Designing an antibody against a DUF2283 protein

A tyrosine on a beta strand, with several aspartates nearby, is the landmark of this site on a DUF2283 domain-containing protein from Planctomycetota. Every structure and binding outcome here comes from computation, not experiment.

Target sequence: MKTIKILEKKENLDWDYDEDADVLYISIGEPTKAVSVDVGEGVIVRYSEEKGEVVGLTIIGVKEKTLSAIREKS

Starting antibody Fv: VH: EVQLVESGGGLVQPGGSLRLSCAASGYTFRYYLTHWVRQAPGKGLEWIGGILPYNGRIIFSPKFKGRFTISADTSKNTAYLQMNSLRAEDTAVYYCARLDFQTPEDYWGQGTLVTVSS VL: DIQMTQSPSSLSASVGDRVTITCRASSSKHIKYVHWYQQKPGKAPKLLIYSASIKQSGVPSRFSGSRSGTDFTLTISSLQPEDFATYYCQQRRSPGTFGQGTKVEIK

H: and L: mark the antibody's heavy and light chains, each numbered sequentially, and residues without a prefix belong to the target. Each candidate is made from and compared with the parent sequence, the best design so far.

Q: What does L:S57E do? L:Ser57, in CDR-L2, has no lasting contact with the target.

A: The replacement is predicted to be harmless but brings no gain, so the parent sequence stays. The glutamate makes no steady contact either, which probably explains the indifference.

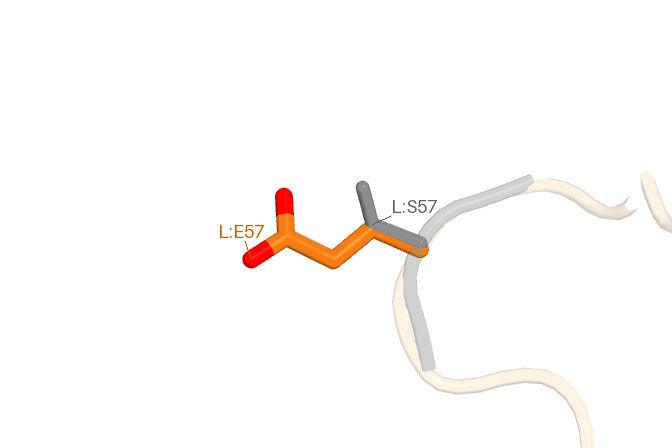
L:S57E, with no target residue near enough to draw; close-ups show old side chains in gray, new ones in orange and target residues in blue. Each close-up shows one of several predicted models, with close polar atoms joined by dashes; the description keeps to bonds found in a majority of the models.

Q: How does H:Y31N/H:Y54K/H:R57L/L:S94R fare? H:Tyr31 in CDR-H1 packs against Asp38, Gly42 and Ile60. In CDR-H2, H:Tyr54 rests on Ile60 and Gly61 and hydrogen-bonds to Lys65, while H:Arg57 touches Ala21 and bonds to the Glu19 and Asp20 backbone. L:Ser94 in CDR-L3 bonds to Asp18.

A: Predicted binding is far weaker, and no reliable pose emerges. Losing aromatic packing and an arginine beside an acidic loop could each contribute.

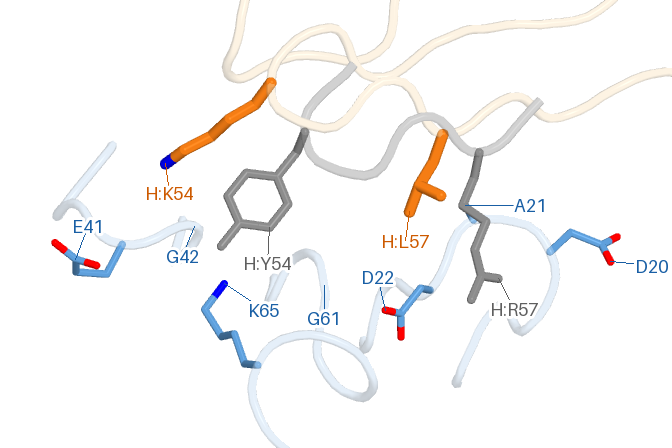
H:R57L and H:Y54K on the parent's pose, with Asp20, Ala21, Asp22, Gly42 and Lys65.

Q: What about H:F101P/H:Q102F/L:K32R/L:R92D? In CDR-H3, H:Phe101 lies on Tyr25, and H:Gln102 touches Tyr25 and Arg46 and hydrogen-bonds to Thr58 and the Ile26 backbone. L:Lys32 in CDR-L1 forms a salt bridge with Asp14 and touches Pro31. L:Arg92 in CDR-L3 has no steady partner.

A: The set is predicted to be helpful and becomes the parent sequence. The pose shifts, and H:Phe102 spreads over Asp14, Trp15, Asp16, Tyr25 and Ser27. H:Pro101 stays on Tyr25, L:Arg32 keeps the salt bridge, and L:Asp92 remains out of contact. A flat ring covering the strands is a plausible source of the gain, though no replacement is isolated.

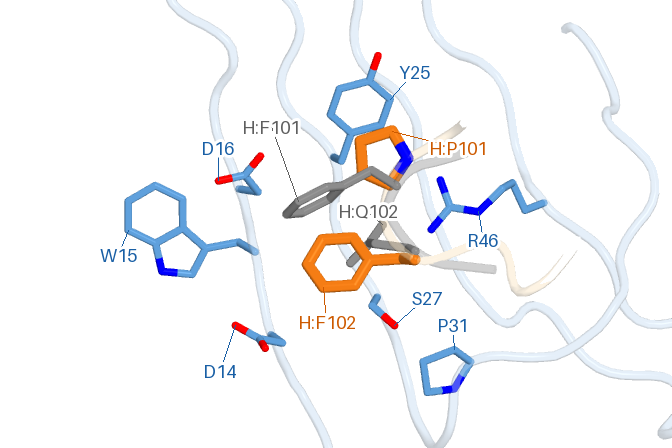
H:Q102F and H:F101P with Asp14, Trp15, Asp16, Tyr25 and Ser27.

Q: What follows from H:F102W/L:D92N? H:Phe102 covers the patch just described, while L:Asp92 has no regular contact.

A: Predicted binding is weaker, and the pair is dropped. Tryptophan packs on Tyr25 and Arg46 but gives up Asp14, Trp15, Asp16 and Ser27, and H:Pro104 leaves Pro31. The larger ring may not fit the same spot. L:Asn92 makes no contact, though an indirect effect is possible.

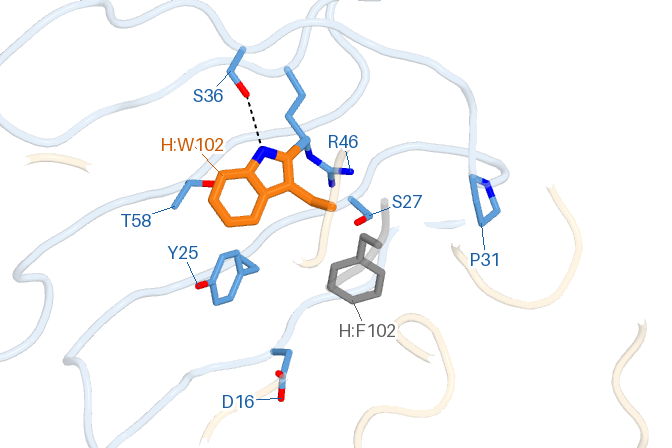
H:F102W with Asp16, Tyr25, Ser27 and Arg46.

Q: How does H:N55Q/H:R57P/H:F102W/L:Y33L compare? In CDR-H2, H:Asn55 bonds to the Ala21 backbone, and H:Arg57 bonds to the Asp20 backbone and touches Ala21 and Asp22. H:Phe102 lies across the strands, and L:Tyr33 in CDR-L1 bonds to Asp14.

A: This combination is predicted to be very harmful, leaving no dependable pose. Proline and leucine cannot make the old side-chain hydrogen bonds, which may compound a poor tryptophan fit.

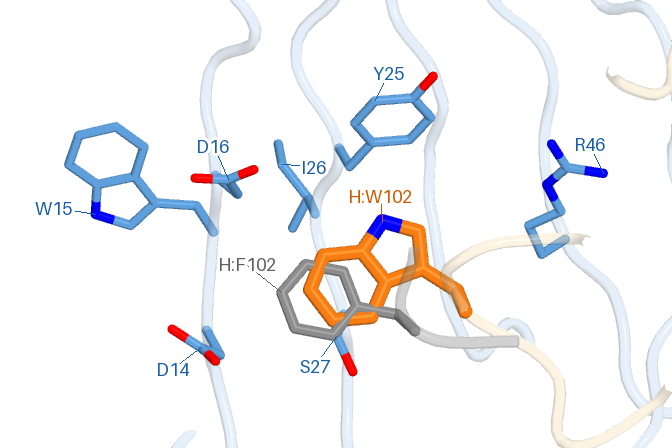
H:F102W with Asp14, Trp15, Asp16, Tyr25 and Ser27.

Q: What is the effect of H:Y32W/H:L52A/H:R57D/L:I54M? H:Tyr32 in CDR-H1 hydrogen-bonds to Ser36, H:Leu52 in CDR-H2 packs against Ile60, and H:Arg57 lies along Asp20 to Asp22. L:Ile54 in CDR-L2 grazes Glu30 and Pro31.

A: Predicted binding is much weaker, and the antibody cannot be placed with confidence. Aspartate would face an acidic loop and alanine would offer Ile60 less cover, but these are only suspects.

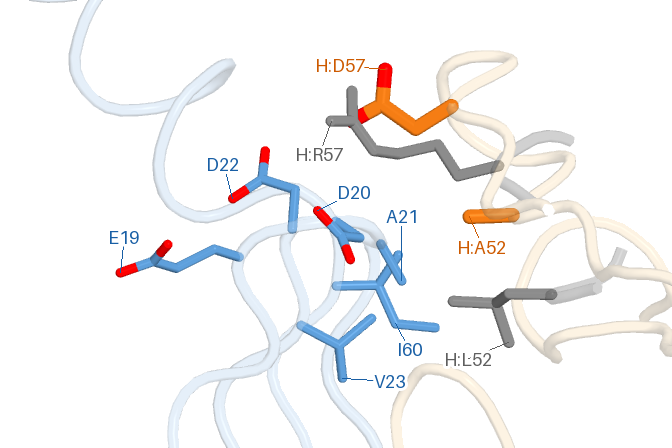
H:R57D and H:L52A with Asp20, Ala21, Asp22 and Ile60.

Q: Now take L:Y33F/L:I54L. L:Tyr33 bonds to Asp14, and L:Ile54 brushes Glu30 and Pro31. What happens?

A: The pair is predicted to be harmful and is set aside. L:Phe33 packs on Asp16 and L:Leu54 on Pro31. Phenylalanine lacks the hydroxyl for bonding to Asp14, a likely cost beside these acidic residues, although the leucine may share the blame.

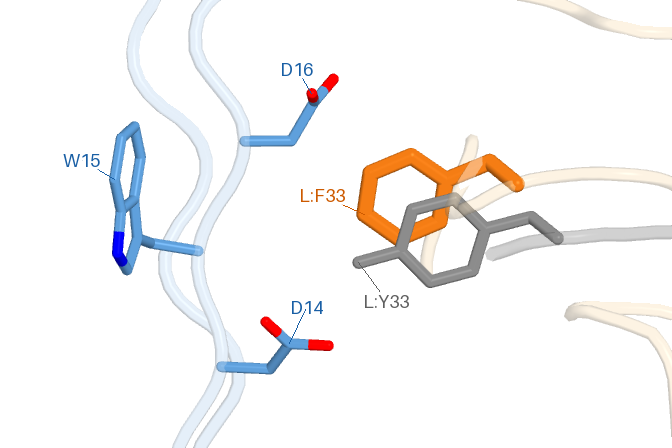
L:Y33F with Asp14, Trp15 and Asp16.

Q: What comes of H:R30L/H:Y32R/H:I58R/L:R32Y? H:Arg30 in CDR-H1 just reaches Asp38, H:Tyr32 bonds to Ser36, H:Ile58 in CDR-H2 skims Asp20, and L:Arg32 pairs with Asp14.

A: The parent sequence stays, since predicted binding is weaker. H:Arg32 bonds to Ser36 and the Ala34 backbone, and H:Arg58 still only skims Asp20. H:Leu30 and L:Tyr32 lose contact, so removing positive charges near aspartates may outweigh the new bonding.

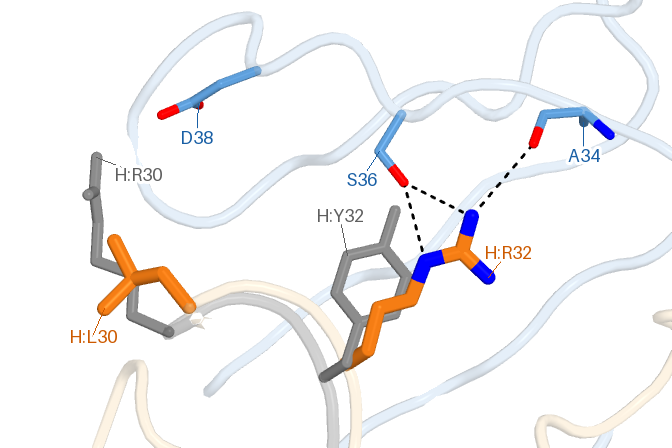
H:Y32R and H:R30L with Ala34, Ser36 and Asp38.

Q: Where does H:Y31S/H:L33Y/H:I59M/H:E105D lead? H:Tyr31 bonds to Asp38 and packs on it and Ile44. H:Leu33 in CDR-H1 lightly touches Asp18, Ala21 and Tyr25. H:Ile59 in CDR-H2 rests on Asp20 and Ala21, and H:Glu105 in CDR-H3 on Lys33.

A: These replacements are predicted to be strongly harmful. The pose moves: H:Ser31 keeps the Asp38 bond without the packing, H:Tyr33 meets Ala21, H:Met59 loses contact, and H:Asp105 merely grazes Ser36. H:Phe102 also leaves Asp14. Lost packing at several points is the likely cause.

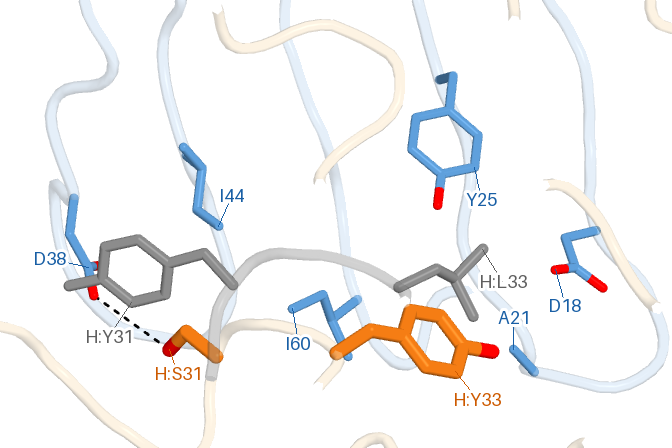
H:Y31S and H:L33Y with Ala21, Tyr25, Asp38 and Ile44.

Q: What does H:D100Q do alone? H:Asp100 in CDR-H3 has no persistent target contact.

A: Predicted binding is stronger, and this candidate becomes the parent sequence. H:Gln100 packs against Tyr25, and L:Arg32 gains packing on Asp16. The credit belongs to this replacement, probably because glutamine reaches farther and removes a negative charge near an acidic surface.

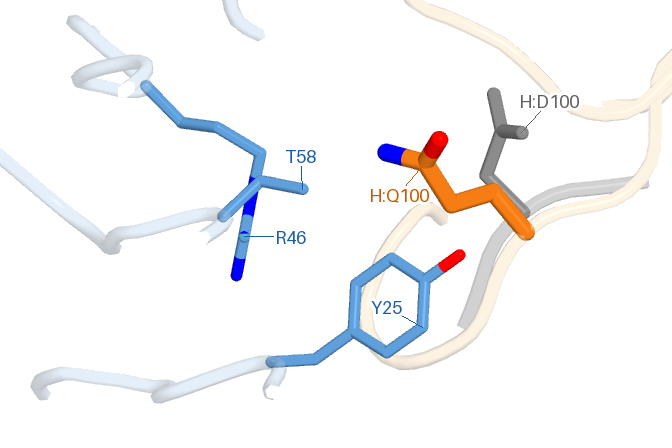
H:D100Q with Tyr25, Arg46 and Thr58.

Q: How does H:P104H/H:E105S turn out? In CDR-H3, H:Pro104 sits against Pro31 and Thr32, and H:Glu105 against Lys33.

A: The pair is predicted to be very harmful. H:His104 retains only Thr32, H:Ser105 has no steady partner, and framework residue L:Tyr50 loses Pro31. Proline's compact ring and glutamate's reach appear to suit this target loop, though their roles are not separated.

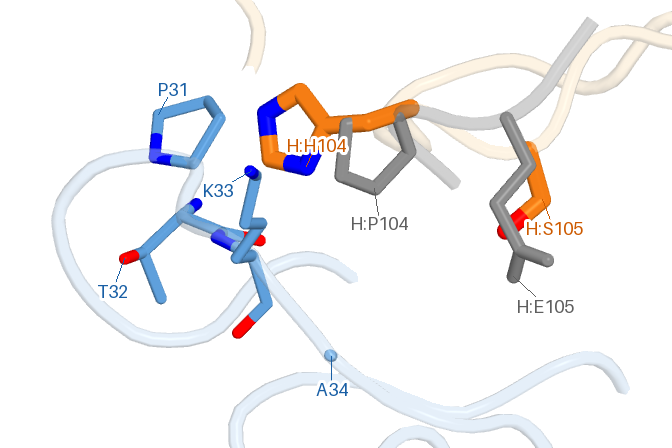
H:P104H and H:E105S with Pro31, Thr32, Lys33 and Ala34.

Q: And H:Y54R/H:P101V? H:Tyr54 packs on Gly42 and Ile60 and bonds to the Gly42 backbone, while H:Pro101 rests on Tyr25.

A: Predicted binding is far weaker, with no trustworthy pose. As with lysine earlier, a flexible charged side chain may substitute poorly for the H:Tyr54 ring. Valine could also change the shape of CDR-H3.

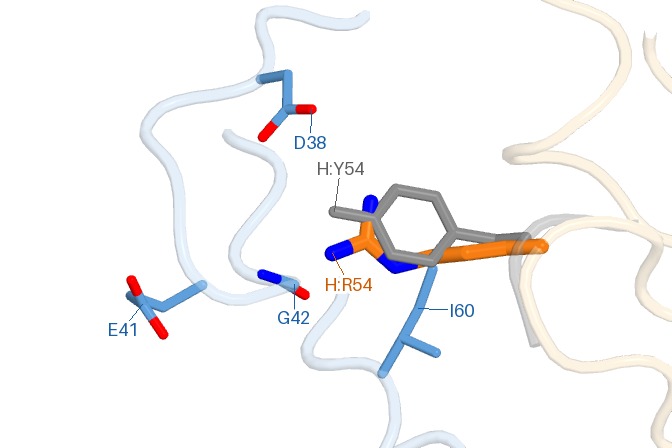
H:Y54R on the parent's pose, with Asp38, Glu41, Gly42 and Ile60.

Q: What does L:H30N change? L:His30 in CDR-L1 bonded to Asp16 at the start but has no steady contact in the parent sequence.

A: It is predicted to be harmless, with no real advantage, and is not kept. Asparagine also stays clear of the target, so the position seems to matter little in this pose.

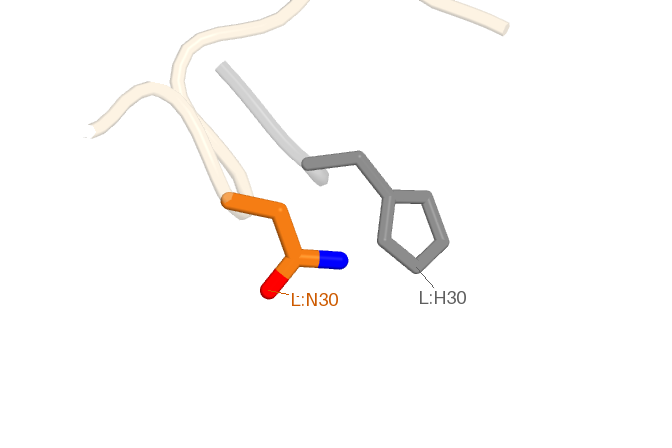
L:H30N, with no target residue close enough to draw.

Q: What results from H:Y31L/L:G96T? H:Tyr31 now packs on Ser36, Asp38 and Ile44, and L:Gly96 in CDR-L3 has no steady contact.

A: This pair is predicted to be helpful and is carried forward. Leucine covers the same residues, and H:Tyr32 gains a bond to the Ser36 backbone, although H:Ile59 loses Ala21. The smaller hydrophobic side chain may let CDR-H1 settle better. L:Thr96 stays off the target but could contribute through loop shape.

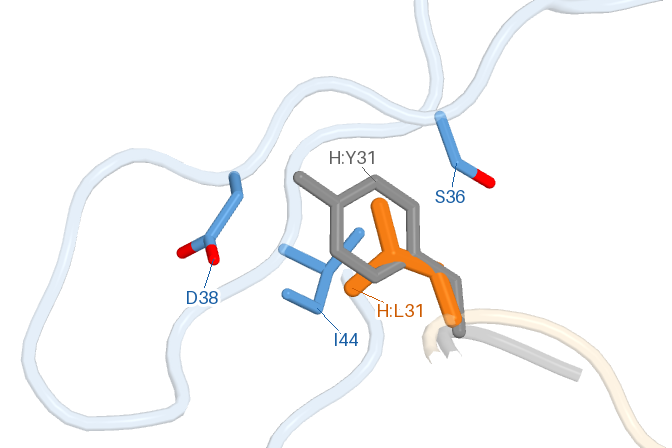
H:Y31L with Ser36, Asp38 and Ile44.

Q: What happens with H:L31Y/H:P101F/H:F102Q/H:P104M? H:Leu31 covers Ser36, Asp38 and Ile44, H:Pro101 touches Tyr25, H:Phe102 spans the strands from Asp14 to Ser27, and H:Pro104 meets Pro31 and Thr32.

A: Predicted binding is much weaker, so the parent sequence stands. In a shifted pose, H:Tyr31 moves to Gly40, Glu41 and Gly42, H:Phe101 only grazes Tyr25 and Arg46, H:Gln102 packs on Arg46 alone, and H:Met104 moves to Ala34 and Val35. H:Arg30 loses a salt bridge with Asp38, and H:Tyr32 its Ser36 bonds. Reshaping CDR-H3 probably unsettles the wider interface.

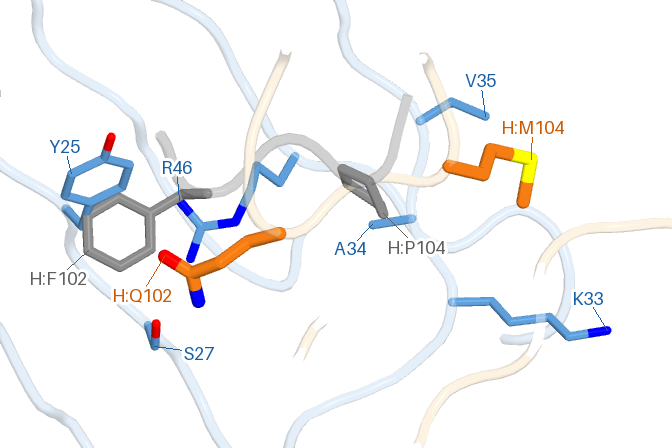
H:F102Q and H:P104M with Tyr25, Ala34, Val35 and Arg46.

The best design carries H:Y31L/H:D100Q/H:F101P/H:Q102F/L:K32R/L:R92D/L:G96T. Its predicted binding is far stronger than the starting antibody's, with moderate confidence in the modelled interface.

Final sequence: VH: EVQLVESGGGLVQPGGSLRLSCAASGYTFRLYLTHWVRQAPGKGLEWIGGILPYNGRIIFSPKFKGRFTISADTSKNTAYLQMNSLRAEDTAVYYCARLQPFTPEDYWGQGTLVTVSS VL: DIQMTQSPSSLSASVGDRVTITCRASSSKHIRYVHWYQQKPGKAPKLLIYSASIKQSGVPSRFSGSRSGTDFTLTISSLQPEDFATYYCQQDRSPTTFGQGTKVEIK

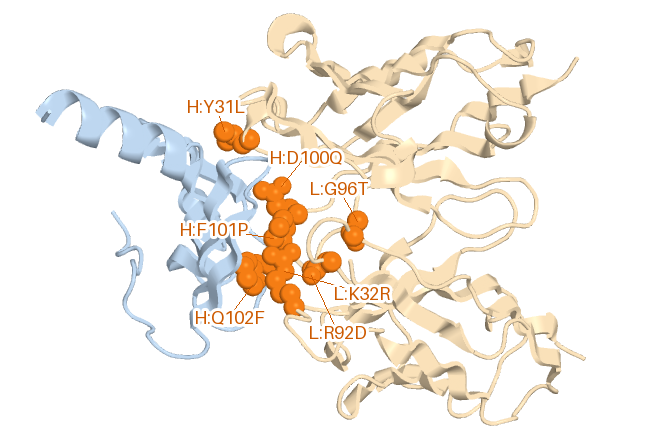
The final complex, with the target in pale blue, the antibody in pale orange and changed side chains as orange spheres.

The predictions favor a CDR-H3 that covers Tyr25 and its neighbors, with neutral glutamine at H:100, proline at H:101 and phenylalanine at H:102. H:Pro104 and H:Glu105 suit the loop from Pro31 to Ala34. Around Ile44 and Ile60, they favor hydrophobic packing from H:Leu31, H:Leu52 and H:Tyr54, with H:Tyr32 bonding to Ser36. The acidic residues appear to suit arginines, H:Arg30 at Asp38, H:Arg57 near Asp22, and L:Arg32 and L:Arg93 at Asp16, with L:Tyr33 keeping its hydroxyl.

They disfavor tryptophan at H:102, small polar residues at H:31, positive charge at H:54, shorter side chains at H:105 and loss of H:Arg57. Most of these preferences are inferred from grouped replacements, and only H:D100Q shows a predicted gain on its own.